A glutamate on a strand of the target, a PIN family toxin from a Thermoactinomycetaceae toxin-antitoxin system, drew polar side chains from every light-chain CDR of the starting antibody Fv. All structures and effects described here were computed, and none rests on a binding measurement.

Target sequence: MYLSAVVFSPSIKEMIHFILKKPEMTVILTDYILEEVERNMETKWPHKMEKWRDLRMLLFDSEHEYADIDDLKRMDLSSAPIIRDPKDQPVVYFGLLTQPDILITGDKDFQDDHIKEALPVMKPAEFRIKYMG

Starting Fv: VH: DVQLQESGPSLVKPSQTLSLTCSVTGDSVTSNLWSWIRKFPGNRLEYMGYVNIEGGAKYNPSLKSRISITRDTSKNQYYLDLNSVTTEDTATYYCANYKLAYWGQGTLVTVSA VL: DIVLTQSPATLSVTPGNSVSLSCRASQSIGNSLHWYQQKSHESPRLLIKYAQLLQSGIPSRFSGSGSGTDFTLSINSVETEDFGMYFCQQSRKRPVTFGGGTKLEIK

A model of the two together, with the target as the first chain:
Amino acid sequence: MYLSAVVFSPSIKEMIHFILKKPEMTVILTDYILEEVERNMETKWPHKMEKWRDLRMLLFDSEHEYADIDDLKRMDLSSAPIIRDPKDQPVVYFGLLTQPDILITGDKDFQDDHIKEALPVMKPAEFRIKYMG
Amino acid sequence: DVQLQESGPSLVKPSQTLSLTCSVTGDSVTSNLWSWIRKFPGNRLEYMGYVNIEGGAKYNPSLKSRISITRDTSKNQYYLDLNSVTTEDTATYYCANYKLAYWGQGTLVTVSA
Amino acid sequence: DIVLTQSPATLSVTPGNSVSLSCRASQSIGNSLHWYQQKSHESPRLLIKYAQLLQSGIPSRFSGSGSGTDFTLSINSVETEDFGMYFCQQSRKRPVTFGGGTKLEIK
């Protein structure tokens, strides 16, 4: 399961706490996604950086699966779908690499049909309705 | 270049606490997650647990009442304490980074009367 | 816990021949299966991540395949430095677990 944090809010923190309570679920972290989330938070929501730091600590305080940019260098990416925003392309590659059961993101570019055909994309709101009731 | 080295006693008596040190060079103990793994006679490997960036630890449930993993940031070391050992705890103990890409040399600890 | 079953326990081979080592998971782990080599008196060495991604510095005679529950490490034309223990390791389900190992030895 990937954390894609295009938008940070208290509801995302609650969703992560829910996932971490379930032993059958594992959060997949990547250096690229964590850095991209941090950069976006600093730019768009600087007043929420303390909450982001708390969430990042929570993720690292738990057992998780981790992949980094070096893992991508060894992949054949010639058939990977192309997403409109090039800053999101490494997220597509990590999804193909780690083959998560769910890729959680609010990014509208991931809702394109050719992306959803290749990756198990789910919006945060959809996840909350389906799993958190 | 990250290097890890285990140190500690090679012989521990039953019911005592097994205590090991991992010395980290080439990285800060506060900049990563650090693990302990052991290999039993017969080559069975067991992941024991890790210490996180904030100094908190998580343990394999099979060990949770007996195990403690801590660190000392001033010495750039982290530690394994395993309480109430028996002969079944005889193993080679390794420290490693979280990704299990860098491993120490391993230290054999024998639990014997 | 996910049990990883490696077979065979011991594999005797003449250098120059090719071999395949099996790792089977007790439930699906996707492609989150990694392979290690451990020679006598050495620490484990990471060979392959994510079932098939050969790591830097590892000879191309090593390759990996599989997904789900059945995984294979292949060594094409075994060399004398390849003898030792081979372990698989999964990272998809908590806690991290290892296979029992395959000993690769000279015939």

That glutamate was target Glu65. Numbering runs sequentially along each chain, without an antibody convention. Each mutant was built on, and compared with, the best design so far, called the reference.

## Mutant 1: light-chain position 31

Light-chain Asn31→Leu, in CDR-L1, was computed to be unfavorable. Asparagine had hydrogen-bonded to the backbone of target Leu97 and rested against Gln99; leucine kept only the Gln99 contact. Heavy-chain Tyr50 also lost contacts, so leucine may have fitted awkwardly and shifted the interface.

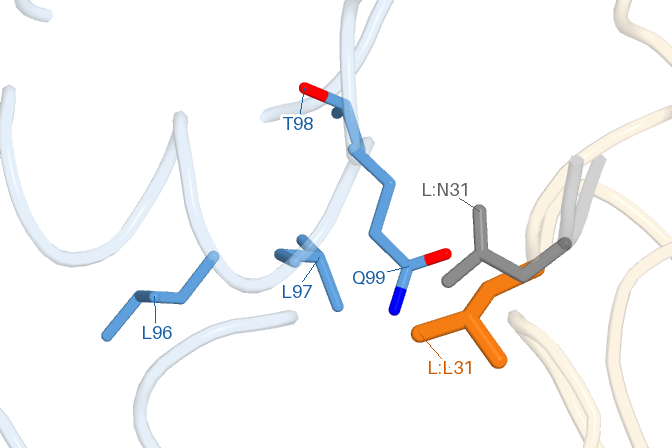
Light-chain Asn31→Leu beside target Leu97, Thr98 and Gln99, with the old side chain gray, the new one orange and the target blue. In every panel, a dashed line is a polar contact in that particular model; the discussion ignores those that don't recur across predictions.

## Mutant 2: light-chain position 50

The calculation disfavored light-chain Tyr50→Leu in CDR-L2. Tyrosine had hydrogen-bonded to target Glu65 and the Tyr66 backbone while lying against Ala67, Leu97 and Thr98. Leucine reached only Leu97, suggesting that this spot needed a broad ring with a polar tip.

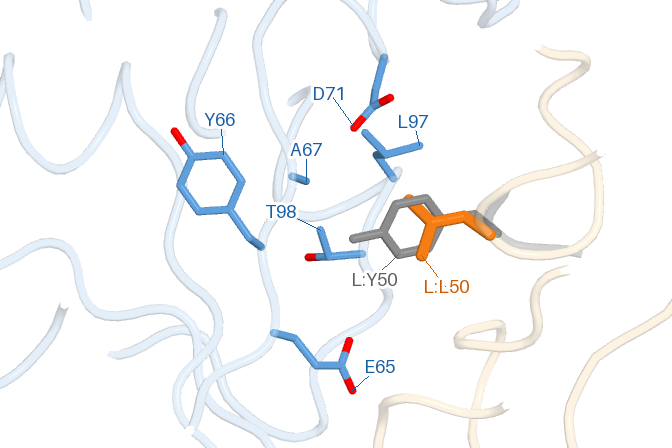
Light-chain Tyr50→Leu with target Glu65, Tyr66, Leu97 and Thr98.

## Mutant 3: heavy-chain position 50

Heavy-chain Tyr50→Asn, in CDR-H2, was predicted to be neutral and was not kept. Tyrosine had hydrogen-bonded to the backbone of target Asp61, Ser62 and Glu63, whereas asparagine made no lasting contact. Heavy-chain Lys58 newly touched Glu63, but the contacts did not clearly explain the tolerance.

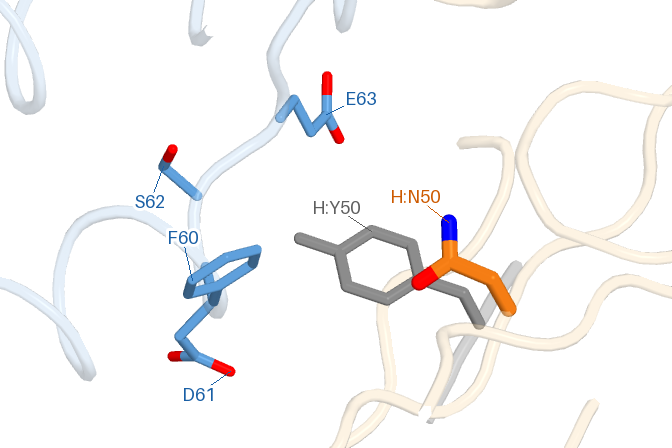
Heavy-chain Tyr50→Asn near target Asp61, Ser62 and Glu63.

## Mutant 4: light-chain position 94

For light-chain Arg94→Lys in CDR-L3, the predicted effect was positive, and this mutant became the reference. Lysine retained the hydrogen bond to the target Met25 backbone and the contact with Glu63, but dropped the bond to the Lys22 backbone. Light-chain Tyr50 shifted from target Tyr66 and Ala67 toward Glu65. The smaller cationic group perhaps fitted more easily.

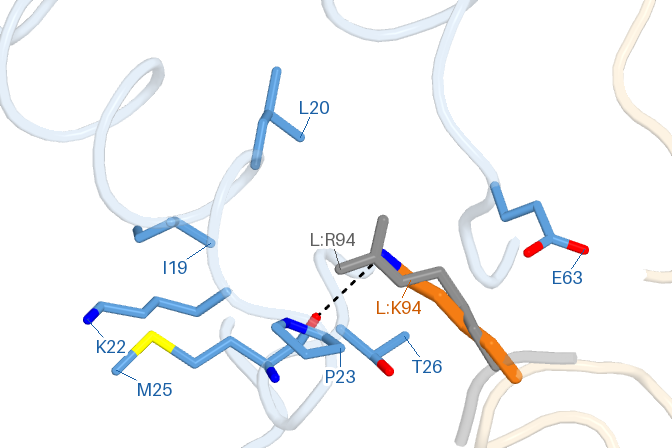
Light-chain Arg94→Lys among target Lys22, Met25 and Glu63.

## Mutant 5: heavy-chain position 56

Heavy-chain Gly56→Arg, in CDR-H2, left the prediction essentially unchanged and was set aside. Glycine had only grazed target Asp61; arginine formed a salt bridge with it and leaned on Met57. The cost of ordering a long side chain may have offset the new ion pair.

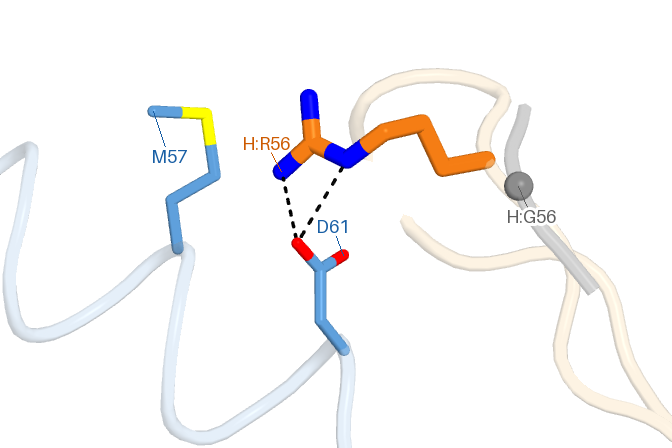
Heavy-chain Gly56→Arg beside target Met57 and Asp61.

## Mutant 6: light-chain position 92

Light-chain Arg92→Met, in CDR-L3, was predicted to be strongly deleterious. Arginine had formed a salt bridge with target Glu65 and hydrogen bonds to Ser4 and the backbone of Thr98 and Gln99, while its own backbone bonded to Thr26. The mutant could not be placed reliably on the target, so its contacts were unknown. A nonpolar side chain plausibly left Glu65 short of a partner.

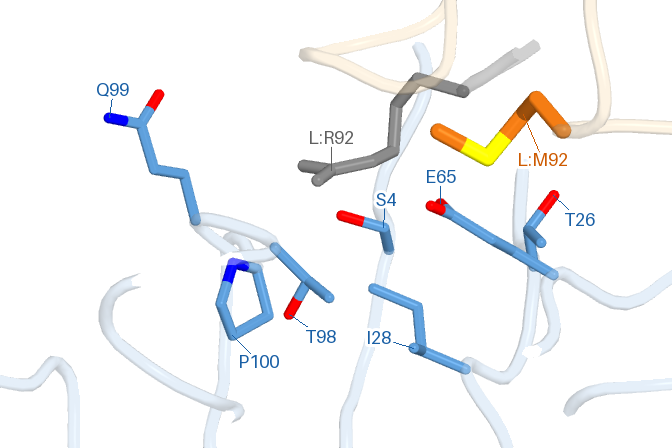
Light-chain Arg92→Met with target Ser4, Thr26, Glu65, Thr98 and Gln99.

## Mutant 7: heavy-chain position 33

The predicted effect of heavy-chain Leu33→Phe, in CDR-H1, was negative. Leucine had rested on target Phe60; phenylalanine kept that contact and reached His64 as well. Light-chain Tyr50, however, stopped packing against Glu65, so the larger ring may have nudged the binder out of position.

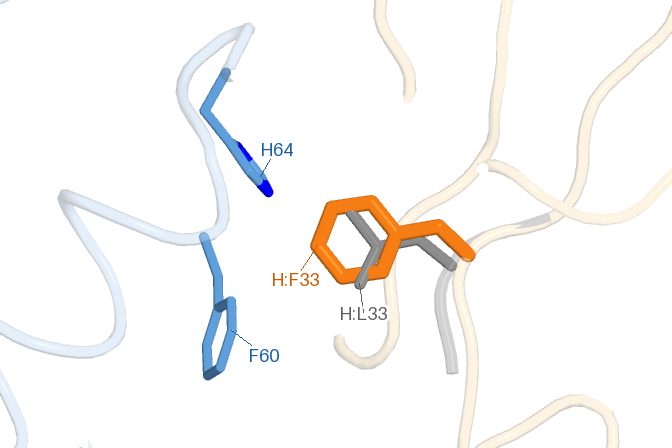
Heavy-chain Leu33→Phe against target Phe60 and His64.

## Mutant 8: light-chain position 92

Light-chain Arg92→Leu was disfavored by the calculation. Leucine kept the backbone hydrogen bond to target Thr26 and packed against it, but all of arginine's polar side-chain contacts vanished. New bonds elsewhere, including one from light-chain Ser91 to target Glu65, did not compensate. Again, a nonpolar group seemed ill suited to this polar pocket.

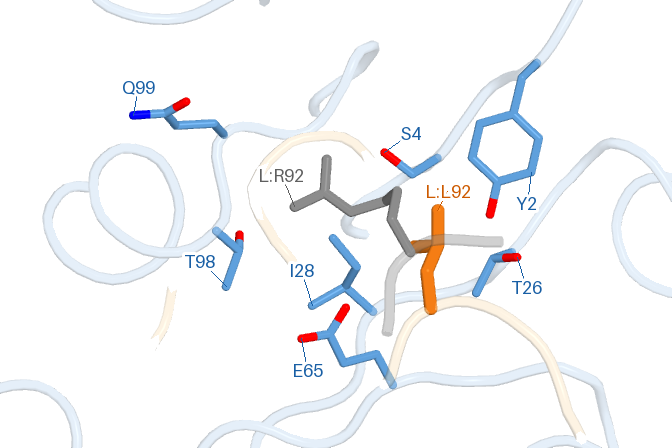
Light-chain Arg92→Leu near target Ser4, Thr26 and Glu65.

## Mutant 9: heavy-chain position 98

In CDR-H3, heavy-chain Tyr98→Leu was computed to be unfavorable. Tyrosine had hydrogen-bonded to the target His64 backbone and lain against His64 and Tyr66. Leucine hardly reached His64, probably lacking both the length and the polar group needed.

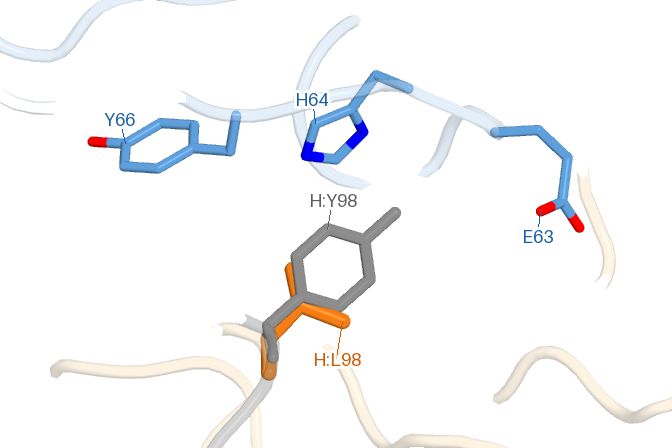
Heavy-chain Tyr98→Leu beside target His64 and Tyr66.

## Mutant 10: light-chain position 93

Light-chain Lys93→Arg, in CDR-L3, was predicted to be beneficial and joined Lys94 in the reference. Both side chains lay against target Tyr2. A flat guanidinium group can stack well on an aromatic ring, but the unchanged contacts left that explanation a guess.

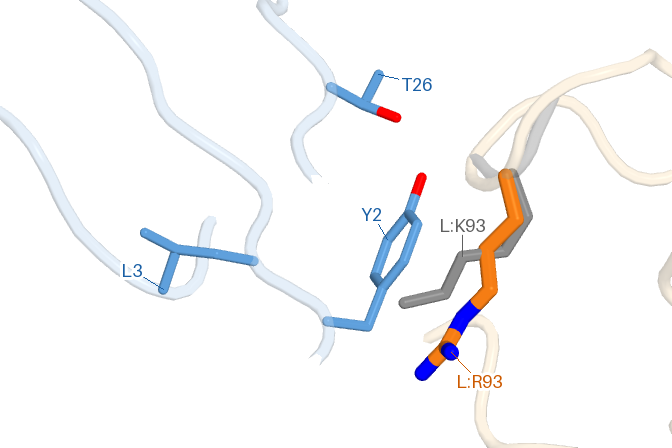
Light-chain Lys93→Arg next to target Tyr2.

## Mutant 11: heavy-chain position 52

The calculation favored heavy-chain Asn52→Gln in CDR-H2, and it was carried forward. Asparagine had hydrogen-bonded to target Asp61; glutamine packed against that residue and bonded to its backbone. The backbones of heavy-chain Ile53 and Glu54 now also bonded to Asp61, and Ile53 met Phe60. The extra methylene apparently let the loop settle against this target helix.

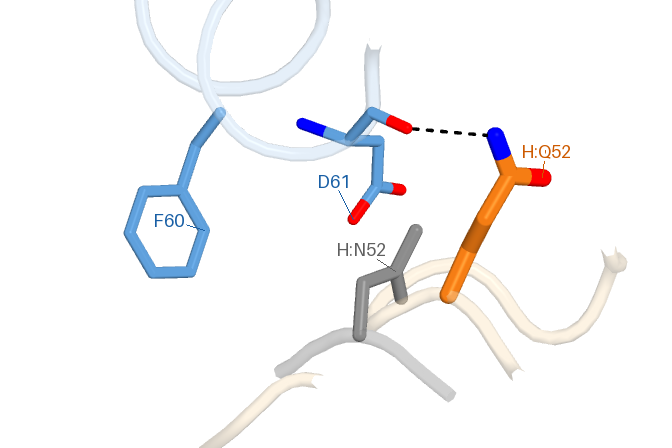
Heavy-chain Asn52→Gln with target Phe60 and Asp61.

## Mutant 12: heavy-chain position 54

Heavy-chain Glu54→Arg, also in CDR-H2, was computed to be neutral and was not adopted. Arginine preserved the contact with target Met57 and the backbone bond to Asp61, and added a salt bridge to Asp61. As at heavy-chain position 56, pairing with this aspartate earned nothing, perhaps because water competed for it.

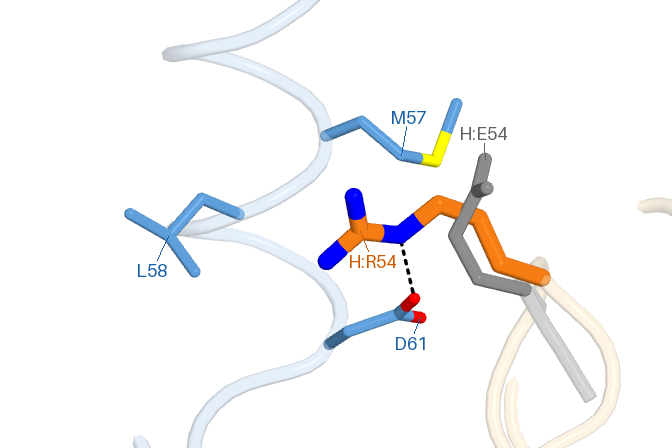
Heavy-chain Glu54→Arg near target Met57 and Asp61.

## Mutant 13: light-chain position 54

The predicted effect of light-chain Leu54→Asn, in CDR-L2, was negligible, and the reference stood. Both residues hydrogen-bonded to target Arg74 through their own backbone, which presumably made the side chain unimportant.

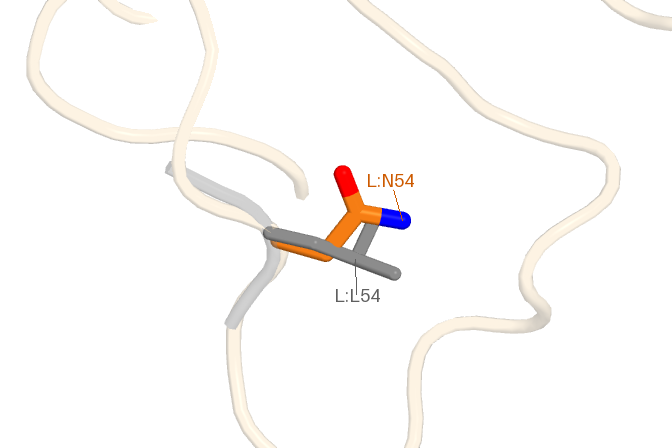
Light-chain Leu54→Asn, with no target residue near enough to draw.

## Mutant 14: light-chain position 31

Light-chain Asn31→Val was predicted to be neutral, so asparagine stayed. Valine gave up the hydrogen bond to the target Leu97 backbone but nestled against Thr98 and Gln99, while light-chain Tyr50 regained its bond to the target Tyr66 backbone. Leucine had lost the same Leu97 bond, so its penalty more likely reflected shape, although the reference had since changed.

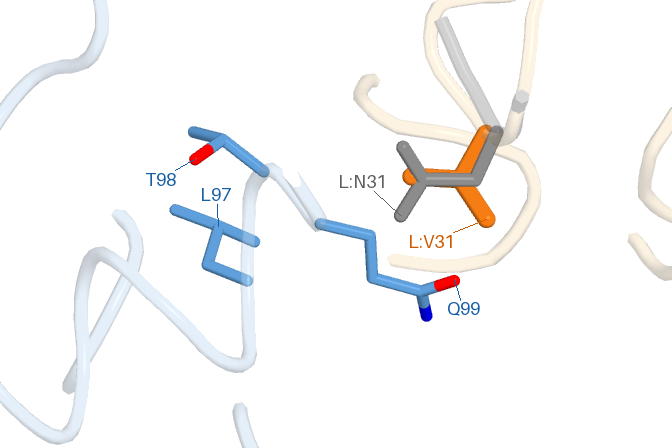
Light-chain Asn31→Val beside target Leu97, Thr98 and Gln99.

## Mutant 15: light-chain position 54

Light-chain Leu54→Tyr was neither favored nor disfavored by the calculation and was left out. The backbone bond to target Arg74 persisted and the ring added no contact, consistent with a side chain pointing away from the interface.

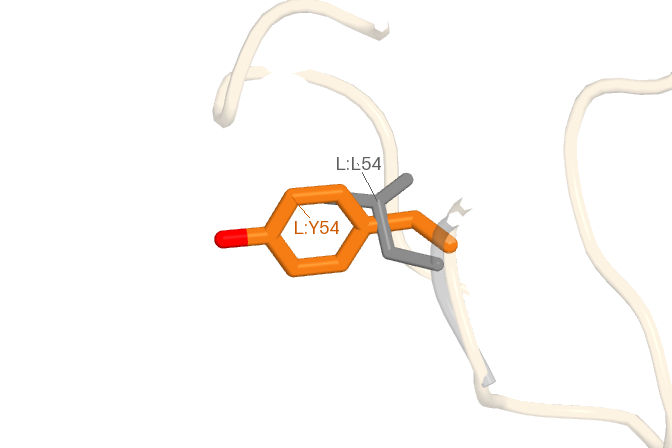
Light-chain Leu54→Tyr, with no target residue within drawing range.

## Mutant 16: light-chain position 92

Light-chain Arg92→Thr was computed to be neutral, and arginine remained. Threonine lost the contacts with target Ser4, Thr98 and Gln99, but kept the backbone bond to Thr26 and replaced the Glu65 salt bridge with a hydrogen bond. Light-chain Arg93, absent from the methionine and leucine mutants, gained a salt bridge to target Asp101 and may have helped. A polar partner for Glu65 seemed to matter more than charge.

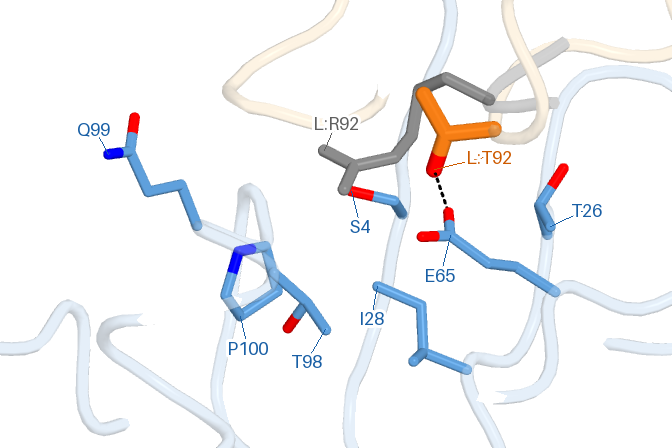
Light-chain Arg92→Thr with target Ser4, Thr26, Glu65, Thr98 and Gln99.

## The resulting design

The best design was mutant 11, carrying light-chain Arg94→Lys/Lys93→Arg and heavy-chain Asn52→Gln. Together these conservative edits were computed to be far more favorable than the starting residues, and the interface was modelled with confidence.

Final Fv: VH: DVQLQESGPSLVKPSQTLSLTCSVTGDSVTSNLWSWIRKFPGNRLEYMGYVQIEGGAKYNPSLKSRISITRDTSKNQYYLDLNSVTTEDTATYYCANYKLAYWGQGTLVTVSA VL: DIVLTQSPATLSVTPGNSVSLSCRASQSIGNSLHWYQQKSHESPRLLIKYAQLLQSGIPSRFSGSGSGTDFTLSINSVETEDFGMYFCQQSRRKPVTFGGGTKLEIK

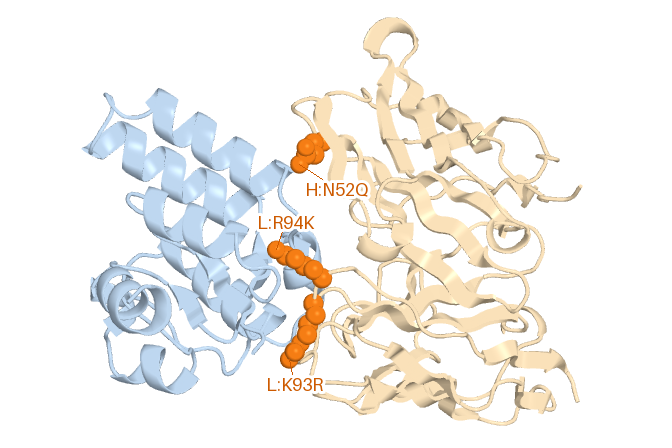
The final complex, with the target pale blue, the binder pale orange and the side chains that differ from the start as orange spheres.

## What the target wanted

The predictions favored polar partners around target Glu65: tyrosine at light-chain position 50, and arginine or threonine at light-chain position 92. They also favored heavy-chain Tyr98 against target His64, heavy-chain Gln52 at target Asp61, light-chain Arg93 on target Tyr2 and light-chain Lys94 at the target Met25 backbone.

They argued against nonpolar residues at light-chain position 92, leucine in place of either of those tyrosines, and extra bulk such as leucine at light-chain position 31 or phenylalanine at heavy-chain position 33. Light-chain position 54 and heavy-chain position 50 tolerated the changes tried, and added salt bridges to target Asp61 brought no predicted gain.